The target is a bacterial helix-turn-helix transcriptional regulator.

Target sequence: MASHIQPDKRESDPVCQVFHRAIEIIGRRWTGAIIFALMKRPRRFCEFREAVPDLSDRLLTERLKELEECGILVREVSATRPIQVLYRLTPKGEALDPIFCALGDWARSFDANDAPAAAEAPSLS

Starting minibinder sequence: SEEQAKYIEKLLNIVDELFDELEELKKKGKGYEKEIEEDMDELEDILFILNQADKFGASDELLERIAKAIKEIKKFIKFLRKKLN

Backbone model:
């Protein structure tokens, strides 16, 4: 997973459209939590409650549809009982794993109990 | 499509089966909470499918059955969730 999105070096003011759109997709409310939950395992619709307890069914449905349309996840629907709707990351969705791991590491550095020590002495004289 | 309509009709029949199963489990009382939860989870997944189904080309009769089932599933799940708490 060595692909990186880089800003346009010609210094036009607009952010690269590819990068902007990627951020707009994965940065929507609850989207990252849904993707992160699926990185642990595929999930039925009803199983998202335990992973993302504050997310309403309506908003969950909307986000899952958007992610399916983007090709980040697929929905697998049973043909016979027990009827299940199972969501699973596609290879495109799984490619977000290093990004989400890095985001998790970054977020943990801001835990209230774990103050960064490295920034206490500026190099200015 | 005709294939999608057949699947939806199958789901509606399964909802009726699940309602009957849940009524029987409720009558049996204590000790069947896992089975009740499993049937309720199946109803929730069916509810999701019915809400998201492409209803283009569906007959007025089928649309009415879907709407009724959605309402009944929501009511039944809400009732049973209260009793399990």
């Amino acid at each position: 997973m060595a692909s990186h999105i880089q800003p346009d070096k010609r210094e036009s003011d607009p952010v690269c459209q590819v990068f902007h759109r990627a951020i707009e997709i994965i940065g929507r409310r609850w989207t990252g939590a849904i993707i992160f939950a699926l990185m642990k395992r595929p999930r039925r619709f009803c199983e998202f409650r335990e992973a993302v307890p504050d997310l309403s069914d309506r908003l969950l449905t909307e986000r899952l549809k958007e992610l399916e349309e983007c090709g980040i996840l697929v929905r697998e629907v049973s043909a016979t009982r027990p009827i299940q709707v199972l969501y699973r990351l596609t290879p495109k969705g799984e490619a977000l794993d290093p990004i989400f791991c890095a985001l998790g590491d970054w977020a943990r550095s801001f835990d209230a109990n774990d103050a960064p020590a490295a920034a206490e002495a500026p190099s200015l004289s | 499509s005709e294939e999608q309509a057949k699947y939806i009709e199958k789901l509606l029949n399964i909802v009726d089966e699940l309602f009957d199963e849940l009524e029987e489990l409720k009558k049996k009382g204590k000790g069947y909470e896992k089975e009740i939860e499993e049937d309720m989870d199946e109803l929730e997944d069916i509810l999701f499918i019915l809400n998201q189904a492409d209803k283009f080309g569906a007959s007025d009769e089928l649309l009415e059955r879907i709407a009724k089932a959605i309402k009944e599933i929501k009511k039944f799940i809400k009732f049973l969730r209260k009793k399990l708490n």

All structures and binding changes here come from a computational model that assesses predicted interfaces, and none is measured.

The first design, L18E+D45E+F48P, is predicted to be highly unfavorable for binding, and the start remains the current lead. No reliable pose emerges. In the starting binder, Leu18 lies against target Arg81, Asp45 pairs with target Arg44, and Phe48 covers target Phe45, Thr61, Val85 and Tyr87. Proline probably disrupts helix 2, although the changes cannot be separated.

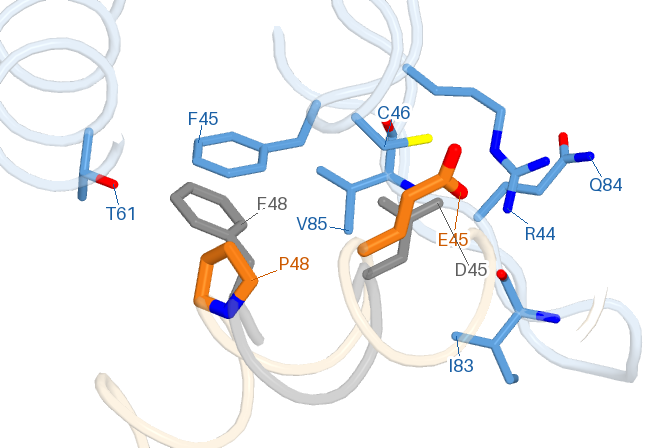
D45E and F48P overlaid on the starting pose near target Arg44, Phe45 and Val85, with old side chains gray, new ones orange and target residues blue. Each close-up shows one of several predicted models, with close polar atoms joined by dashes; the discussion ignores those that don't recur across predictions.

With L11K, predicted affinity falls far below that of the current lead. Leu11, in the binder's helix 1, rests against Ile83 in a target loop, whereas the lysine design has no dependable placement. A charged side chain likely suits this hydrophobic contact poorly.

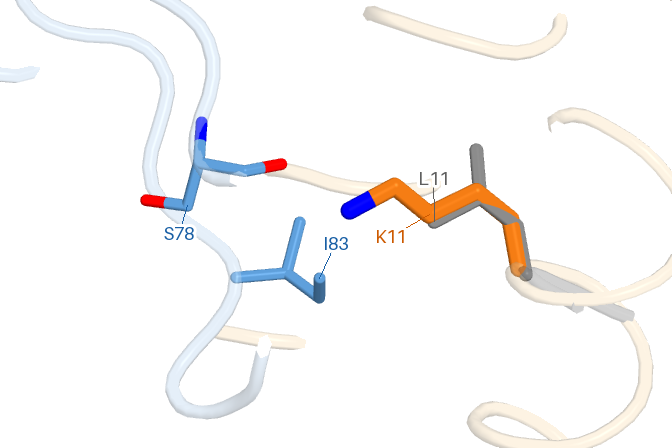
L11K overlaid on the earlier pose beside target Ser78 and Ile83.

The predicted effect of F48Q+Q52R+I77L is stronger binding, and this design becomes the current lead. Binder Gln48 keeps only Phe45 among the phenylalanine's target partners. Where Gln52 merely grazed the target, Arg52 lies along its Lys65 and Arg75 and forms a salt bridge with Glu68, despite the nearby positive charge. That bridge plausibly helps, but it is not tested alone. Binder position 77, in helix 3, makes no lasting contact before or after.

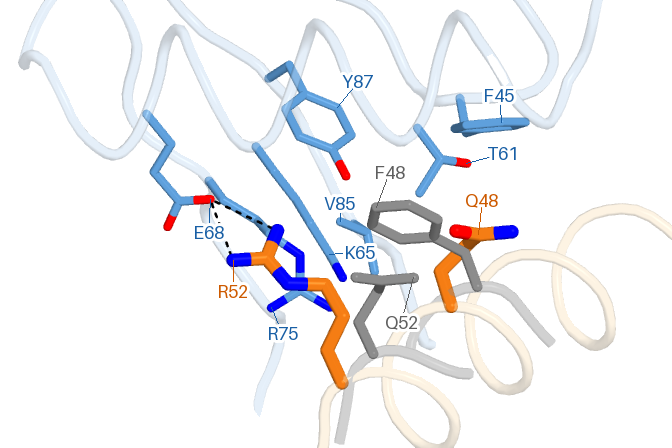
F48Q and Q52R with target Phe45, Lys65, Glu68 and Arg75.

Q4N+K10R rates as a heavy loss in predicted binding, and the model cannot place it with confidence. In the current lead, binder Gln4 has no persistent target contact and Lys10 only brushes target Ala79. These contacts do not explain so large an effect from conservative changes.

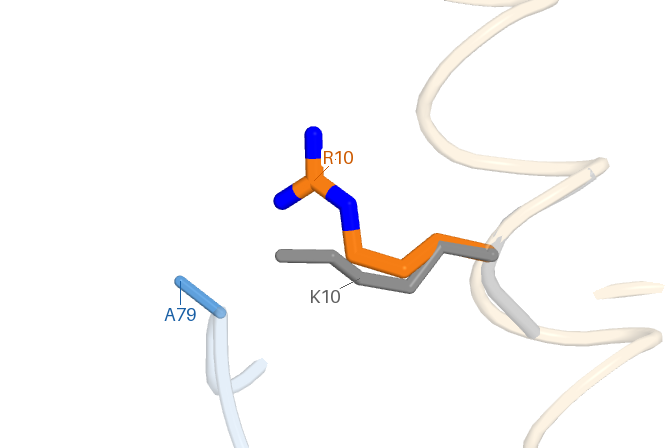
K10R overlaid on the earlier pose beside target Ala79.

A binder carrying D41N+A53G is expected to track the current lead closely, and neither change is kept. In helix 2, Asp41 makes a backbone hydrogen bond to target Arg44, while Asn41 instead touches target Cys46. Position 53 stays off the interface. The charge at binder position 41 therefore appears dispensable.

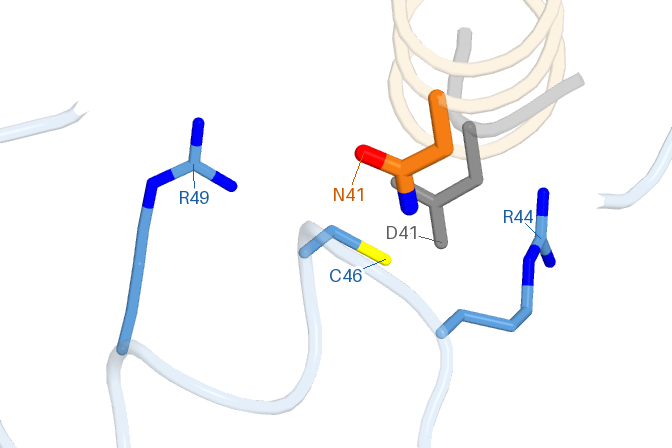
D41N with target Arg44, Cys46 and Arg49.

After K10R+D39N+D41N, computed affinity is much lower. Binder Arg10 gains a hydrogen bond to the backbone of target Ala79, but Asn39 gives up the aspartate's salt bridge with target Arg81, and Asn41 only skims target Arg44. Because D41N was tolerated in the previous design, the lost bridge is a reasonable suspect, though K10R may also contribute.

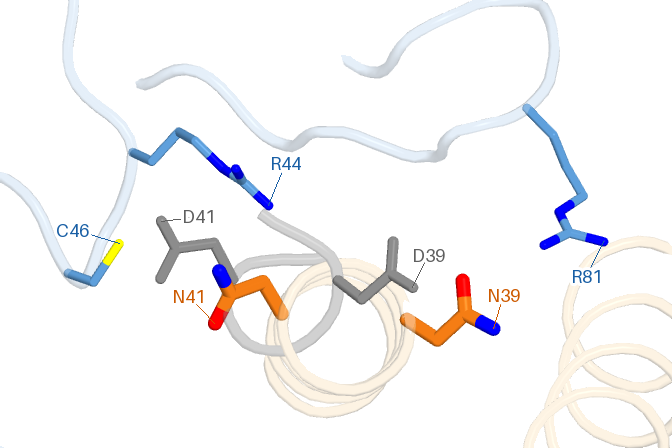
D39N and D41N with target Arg44, Cys46 and Arg81.

Y7K+K10R+E17P is predicted to be strongly unfavorable, with no trustworthy pose. In the current lead, binder Tyr7 contacts target Val77 and Ala79 and hydrogen-bonds to the Ser78 backbone, while Glu17 pairs with target Arg81. Proline at 17 removes that charge and probably distorts helix 1, but its share of the loss is unknown.

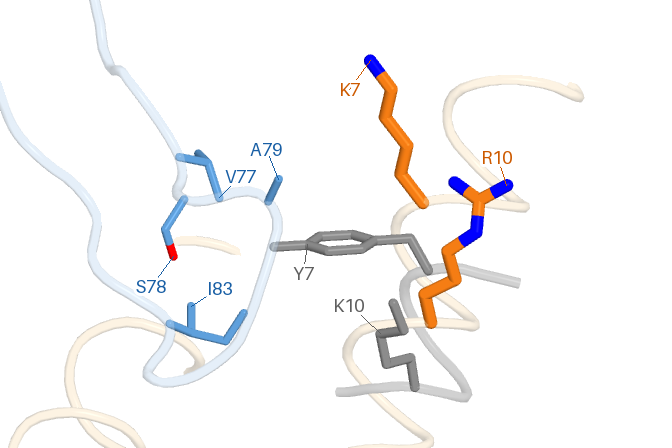
Y7K and K10R near target Val77, Ser78, Ala79 and Ile83.

For D41A+E44Q, modelled affinity drops sharply relative to the current lead, and the binding mode becomes uncertain. Binder Asp41 had a backbone hydrogen bond to target Arg44, and Glu44 lightly touched target Cys46 and Arg49. Removing both acids may weaken attraction to this basic patch, although such modest contacts explain the result only partly.

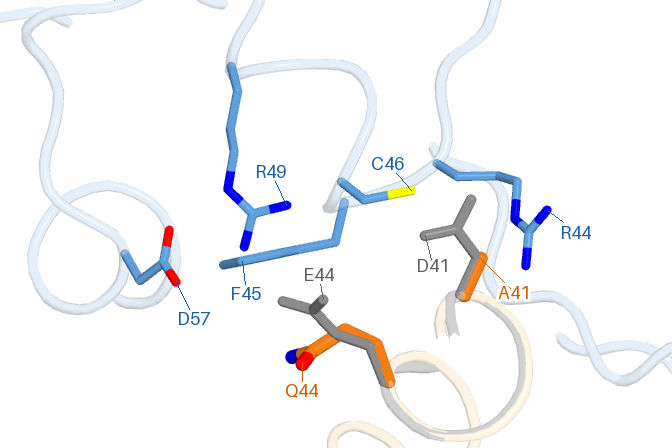
D41A and E44Q overlaid on the earlier pose near target Arg44, Cys46 and Arg49.

F56M is expected to make binding neither stronger nor weaker, and it is not retained. The position lies in a binder loop, where neither phenylalanine nor methionine steadily engages the target.

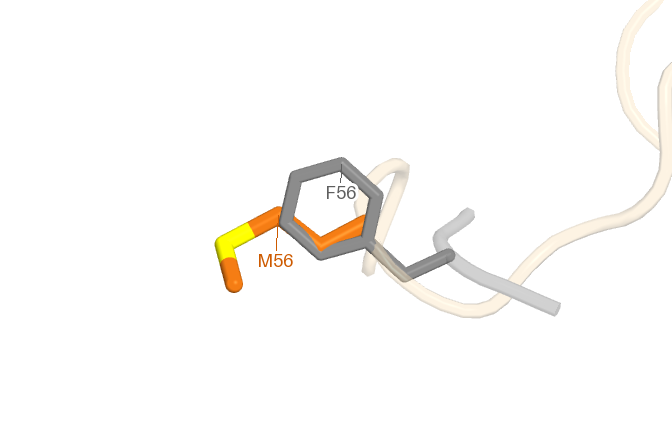
F56M, with the old binder overlaid on the new pose and no target residue close enough to draw.

Y7K+E44N counts as a loss in predicted binding. Binder Lys7 abandons the tyrosine's contacts with target Val77, Ser78 and Ala79. Asn44 still brushes target Cys46 but no longer reaches Arg49, perhaps because it is shorter and uncharged. This design alone cannot show which change is responsible.

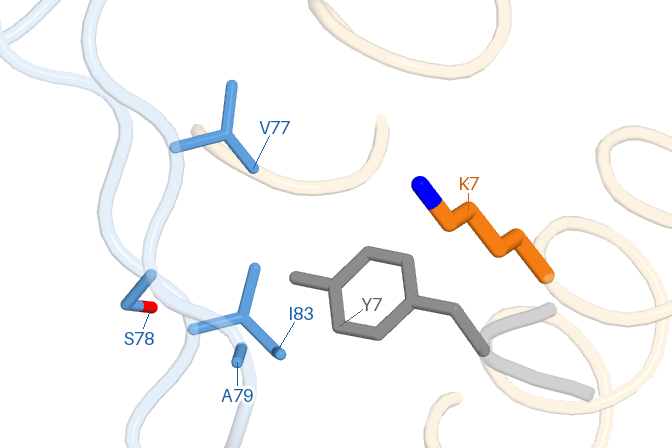
Y7K near target Val77, Ser78, Ala79 and Ile83.

With N51Y included, the binder is predicted to outbind the current lead by a wide margin, and it takes over as lead. Asn51, in helix 2, made no steady contact, whereas the larger tyrosine reaches Thr61 on a target helix. Elsewhere, binder Glu44 meets target Phe45, binder Gln48 hydrogen-bonds to Thr61, and the binder's own Arg81 forms a salt bridge with target Asp57. The tyrosine seems to help seat this whole side of the interface.

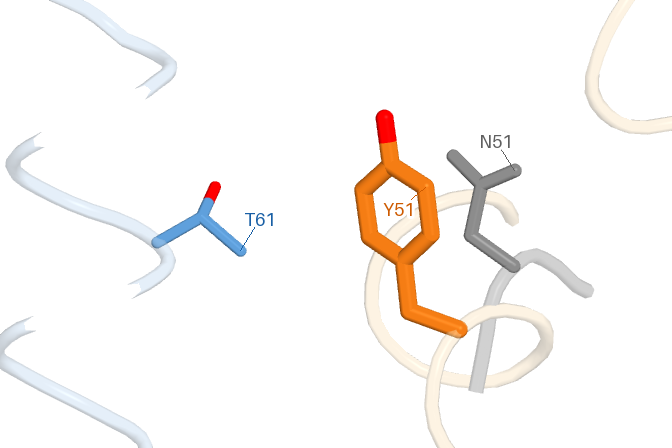
N51Y beside target Thr61.

After Y51F, predicted affinity is far lower. Phenylalanine does not hold the contact with target Thr61, and binder Arg81 loses its bridge to target Asp57, although binder Glu44 gains one with target Arg49. The side chains differ only by a hydroxyl, which suggests that a polar tip suits this site, though no specific hydrogen bond accounts for it.

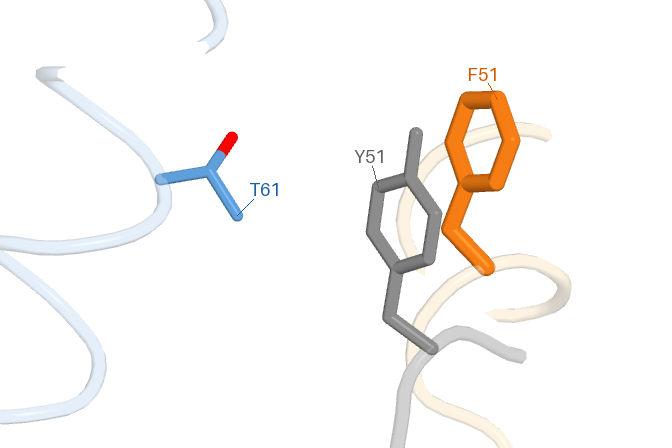
Y51F beside target Thr61.

The computed effect of E17A+Y51S+R81P is highly unfavorable, and no convincing pose is found. The changes remove the binder side chains that engaged target Arg81, Thr61 and Asp57, respectively. Serine keeps a hydroxyl but lacks tyrosine's reach, and proline may unsettle helix 3. Any of these could contribute.

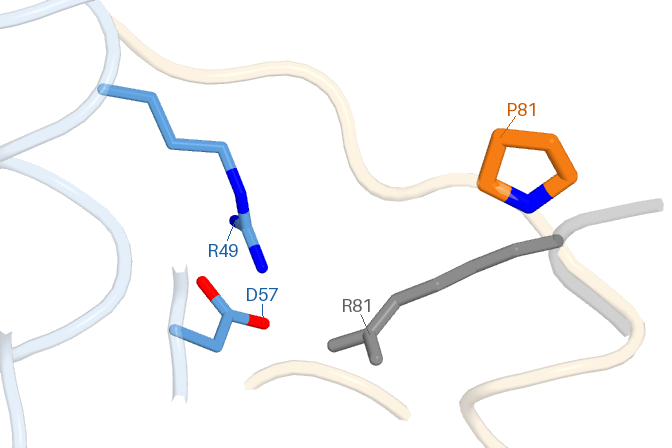
Binder R81P overlaid on the earlier pose near target Arg49 and Asp57.

Y7R+D39L+E42K leaves predicted affinity far below that of the current lead, with the placement unresolved. Binder Tyr7 had bonded to the backbone of target Ser78, and Asp39 and Glu42 both paired with target Arg81. Glu42 also lay against target Pro82 and Ile83 and hydrogen-bonded to the Ile83 backbone. Lysine here would likely repel the arginine, though that effect is not isolated.

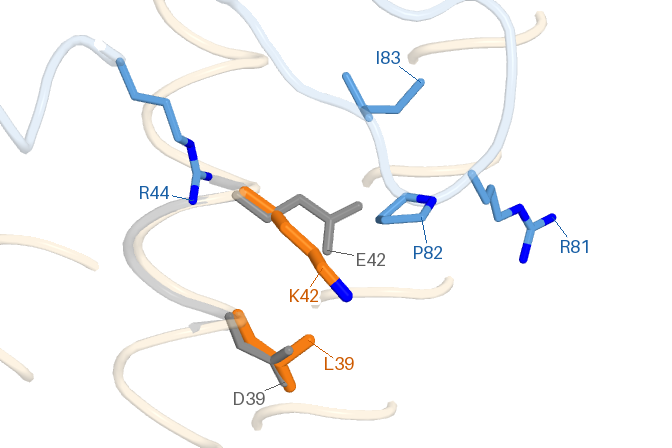
E42K and D39L overlaid on the earlier pose near target Arg81, Pro82 and Ile83.

The expected effect of E21R+D39Q+R81H is much weaker binding, again without a reliable pose. Binder Glu21 and Asp39 both formed salt bridges with target Arg81, and the changes reverse one charge and erase the other. The binder's His81 is also a poorer prospective partner for target Asp57 than arginine. The result fits a need for acids around target Arg81.

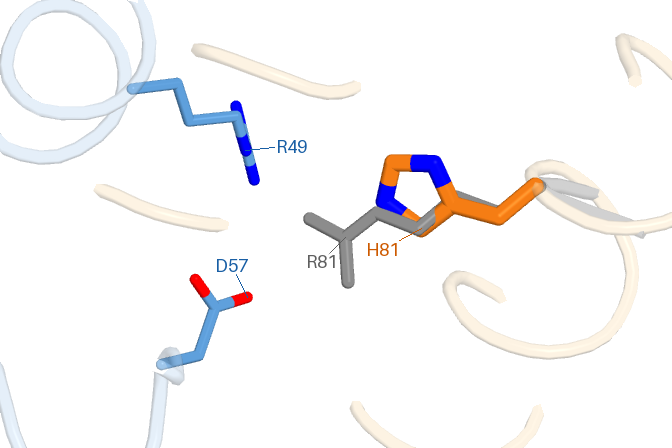
Binder R81H overlaid on the earlier pose near target Arg49 and Asp57.

L18Q ranks as a large loss in predicted binding. Binder Leu18 lay against target Arg81, whereas glutamine touches target Ile83 and hydrogen-bonds to the Ala79 backbone. Meanwhile, binder Lys10, Ile49 and Arg52 lose contacts with target Ala79, Val77 and Arg75, respectively. The new polar contact apparently comes at the price of a poorer overall fit.

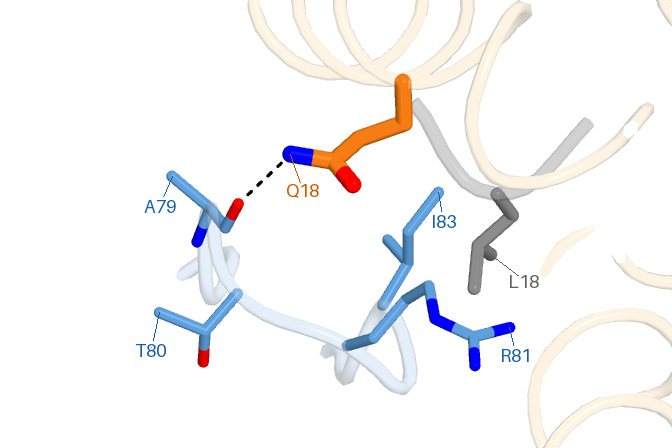
L18Q with target Ala79, Arg81 and Ile83, the old binder overlaid on the new pose.

A binder with L18A+E21A is expected to underperform the current lead badly, and its position on the target is uncertain. Alanines can supply neither the leucine's nonpolar surface nor the glutamate's charge, both of which served target Arg81. Every design that replaces binder Leu18 fares poorly, suggesting that a sizeable hydrophobic side chain is preferred there.

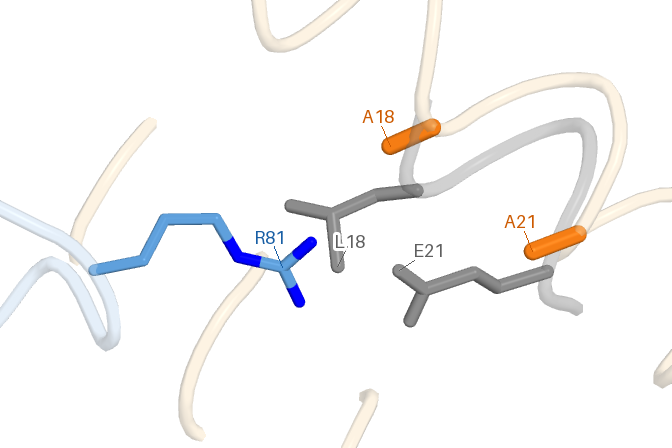
L18A and E21A overlaid on the earlier pose beside target Arg81.

After I46F, modelled affinity is much lower. Both side chains contact target Ile83 from helix 2, and binder Glu44 gains a bridge to target Arg49. However, binder Lys10 loses its hydrogen bond to target Ala79, and Glu17 its bridge to target Arg81. The bulkier ring may push the target loop away from helix 1.

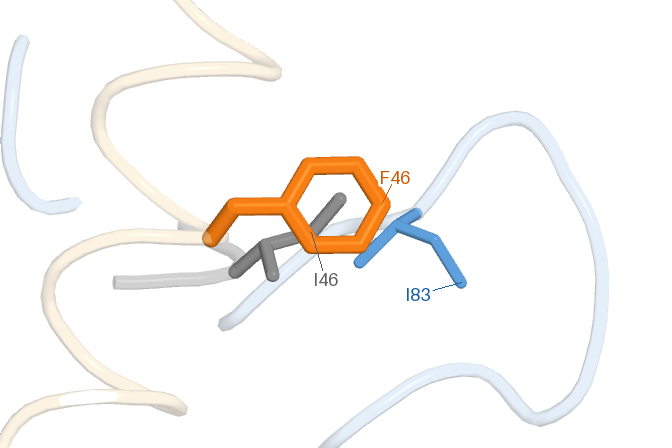
I46F beside target Ile83.

Y7K+Q48D is predicted to be favorable, and it becomes the current lead. Binder Asp48 keeps the glutamine's contact with target Phe45 and hydrogen bond to Thr61. It also hydrogen-bonds to target Tyr87 and replaces a backbone hydrogen bond to Arg75 with a salt bridge. Binder Glu44 now pairs with target Arg49, and Asp45 lies closer against target Arg44. Lys7 gives up the bond to target Ser78, and the links from binder Lys10 to Ala79 and binder Arg81 to Asp57 disappear. Asp48 is the likelier source of the gain, though it is not tested alone, and Tyr7 appears dispensable in this setting.

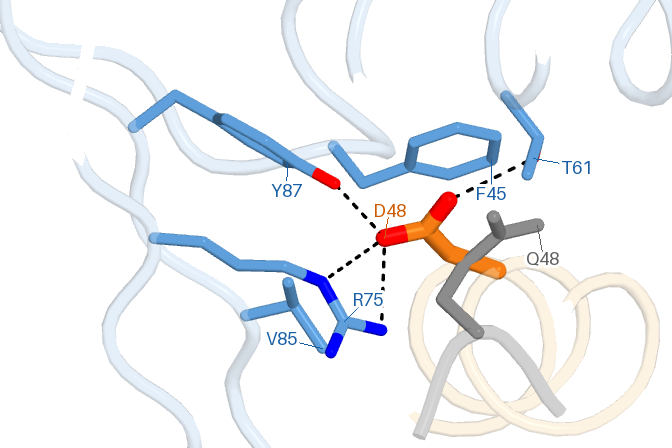
Q48D with target Phe45, Thr61, Arg75 and Tyr87.

This design is the best overall. It differs from the start by Y7K+F48D+N51Y+Q52R+I77L, has a confidently modelled interface and is predicted to bind far better.

Final sequence: SEEQAKKIEKLLNIVDELFDELEELKKKGKGYEKEIEEDMDELEDILDILYRADKFGASDELLERIAKAIKEIKKFLKFLRKKLN

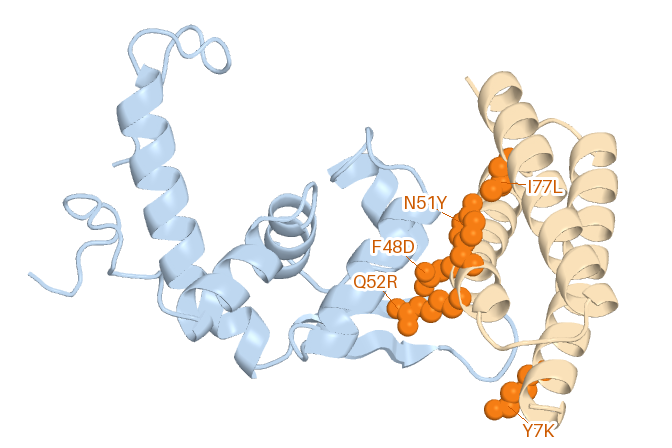
The final complex, with the target pale blue, the binder pale orange and side chains that differ from the start as orange spheres.

The predictions favor an acidic binder face with well-fitted hydrophobic contacts. Target Arg81 is best surrounded by binder Glu17, Glu21, Asp39 and Glu42, with Leu18 alongside. Target Ile83 calls for aliphatic side chains at binder positions 11, 14 and 46, while binder Ile49 covers target Val77 and Val85. Further along helix 2, Glu44, Asp45 and Asp48 complement target Arg49, Arg44 and Arg75, respectively, and Arg52 reaches target Glu68. Tyrosine at binder position 51, against target Asp57, Arg58 and Thr61, gives the clearest predicted gain from a single change.

The predictions disfavor lysine at binder position 11, glutamine at 18, and phenylalanine at 46 or 51. Designs that put proline into a helix or strip acids from around target Arg81 also fare poorly, although those changes always come in combination with others.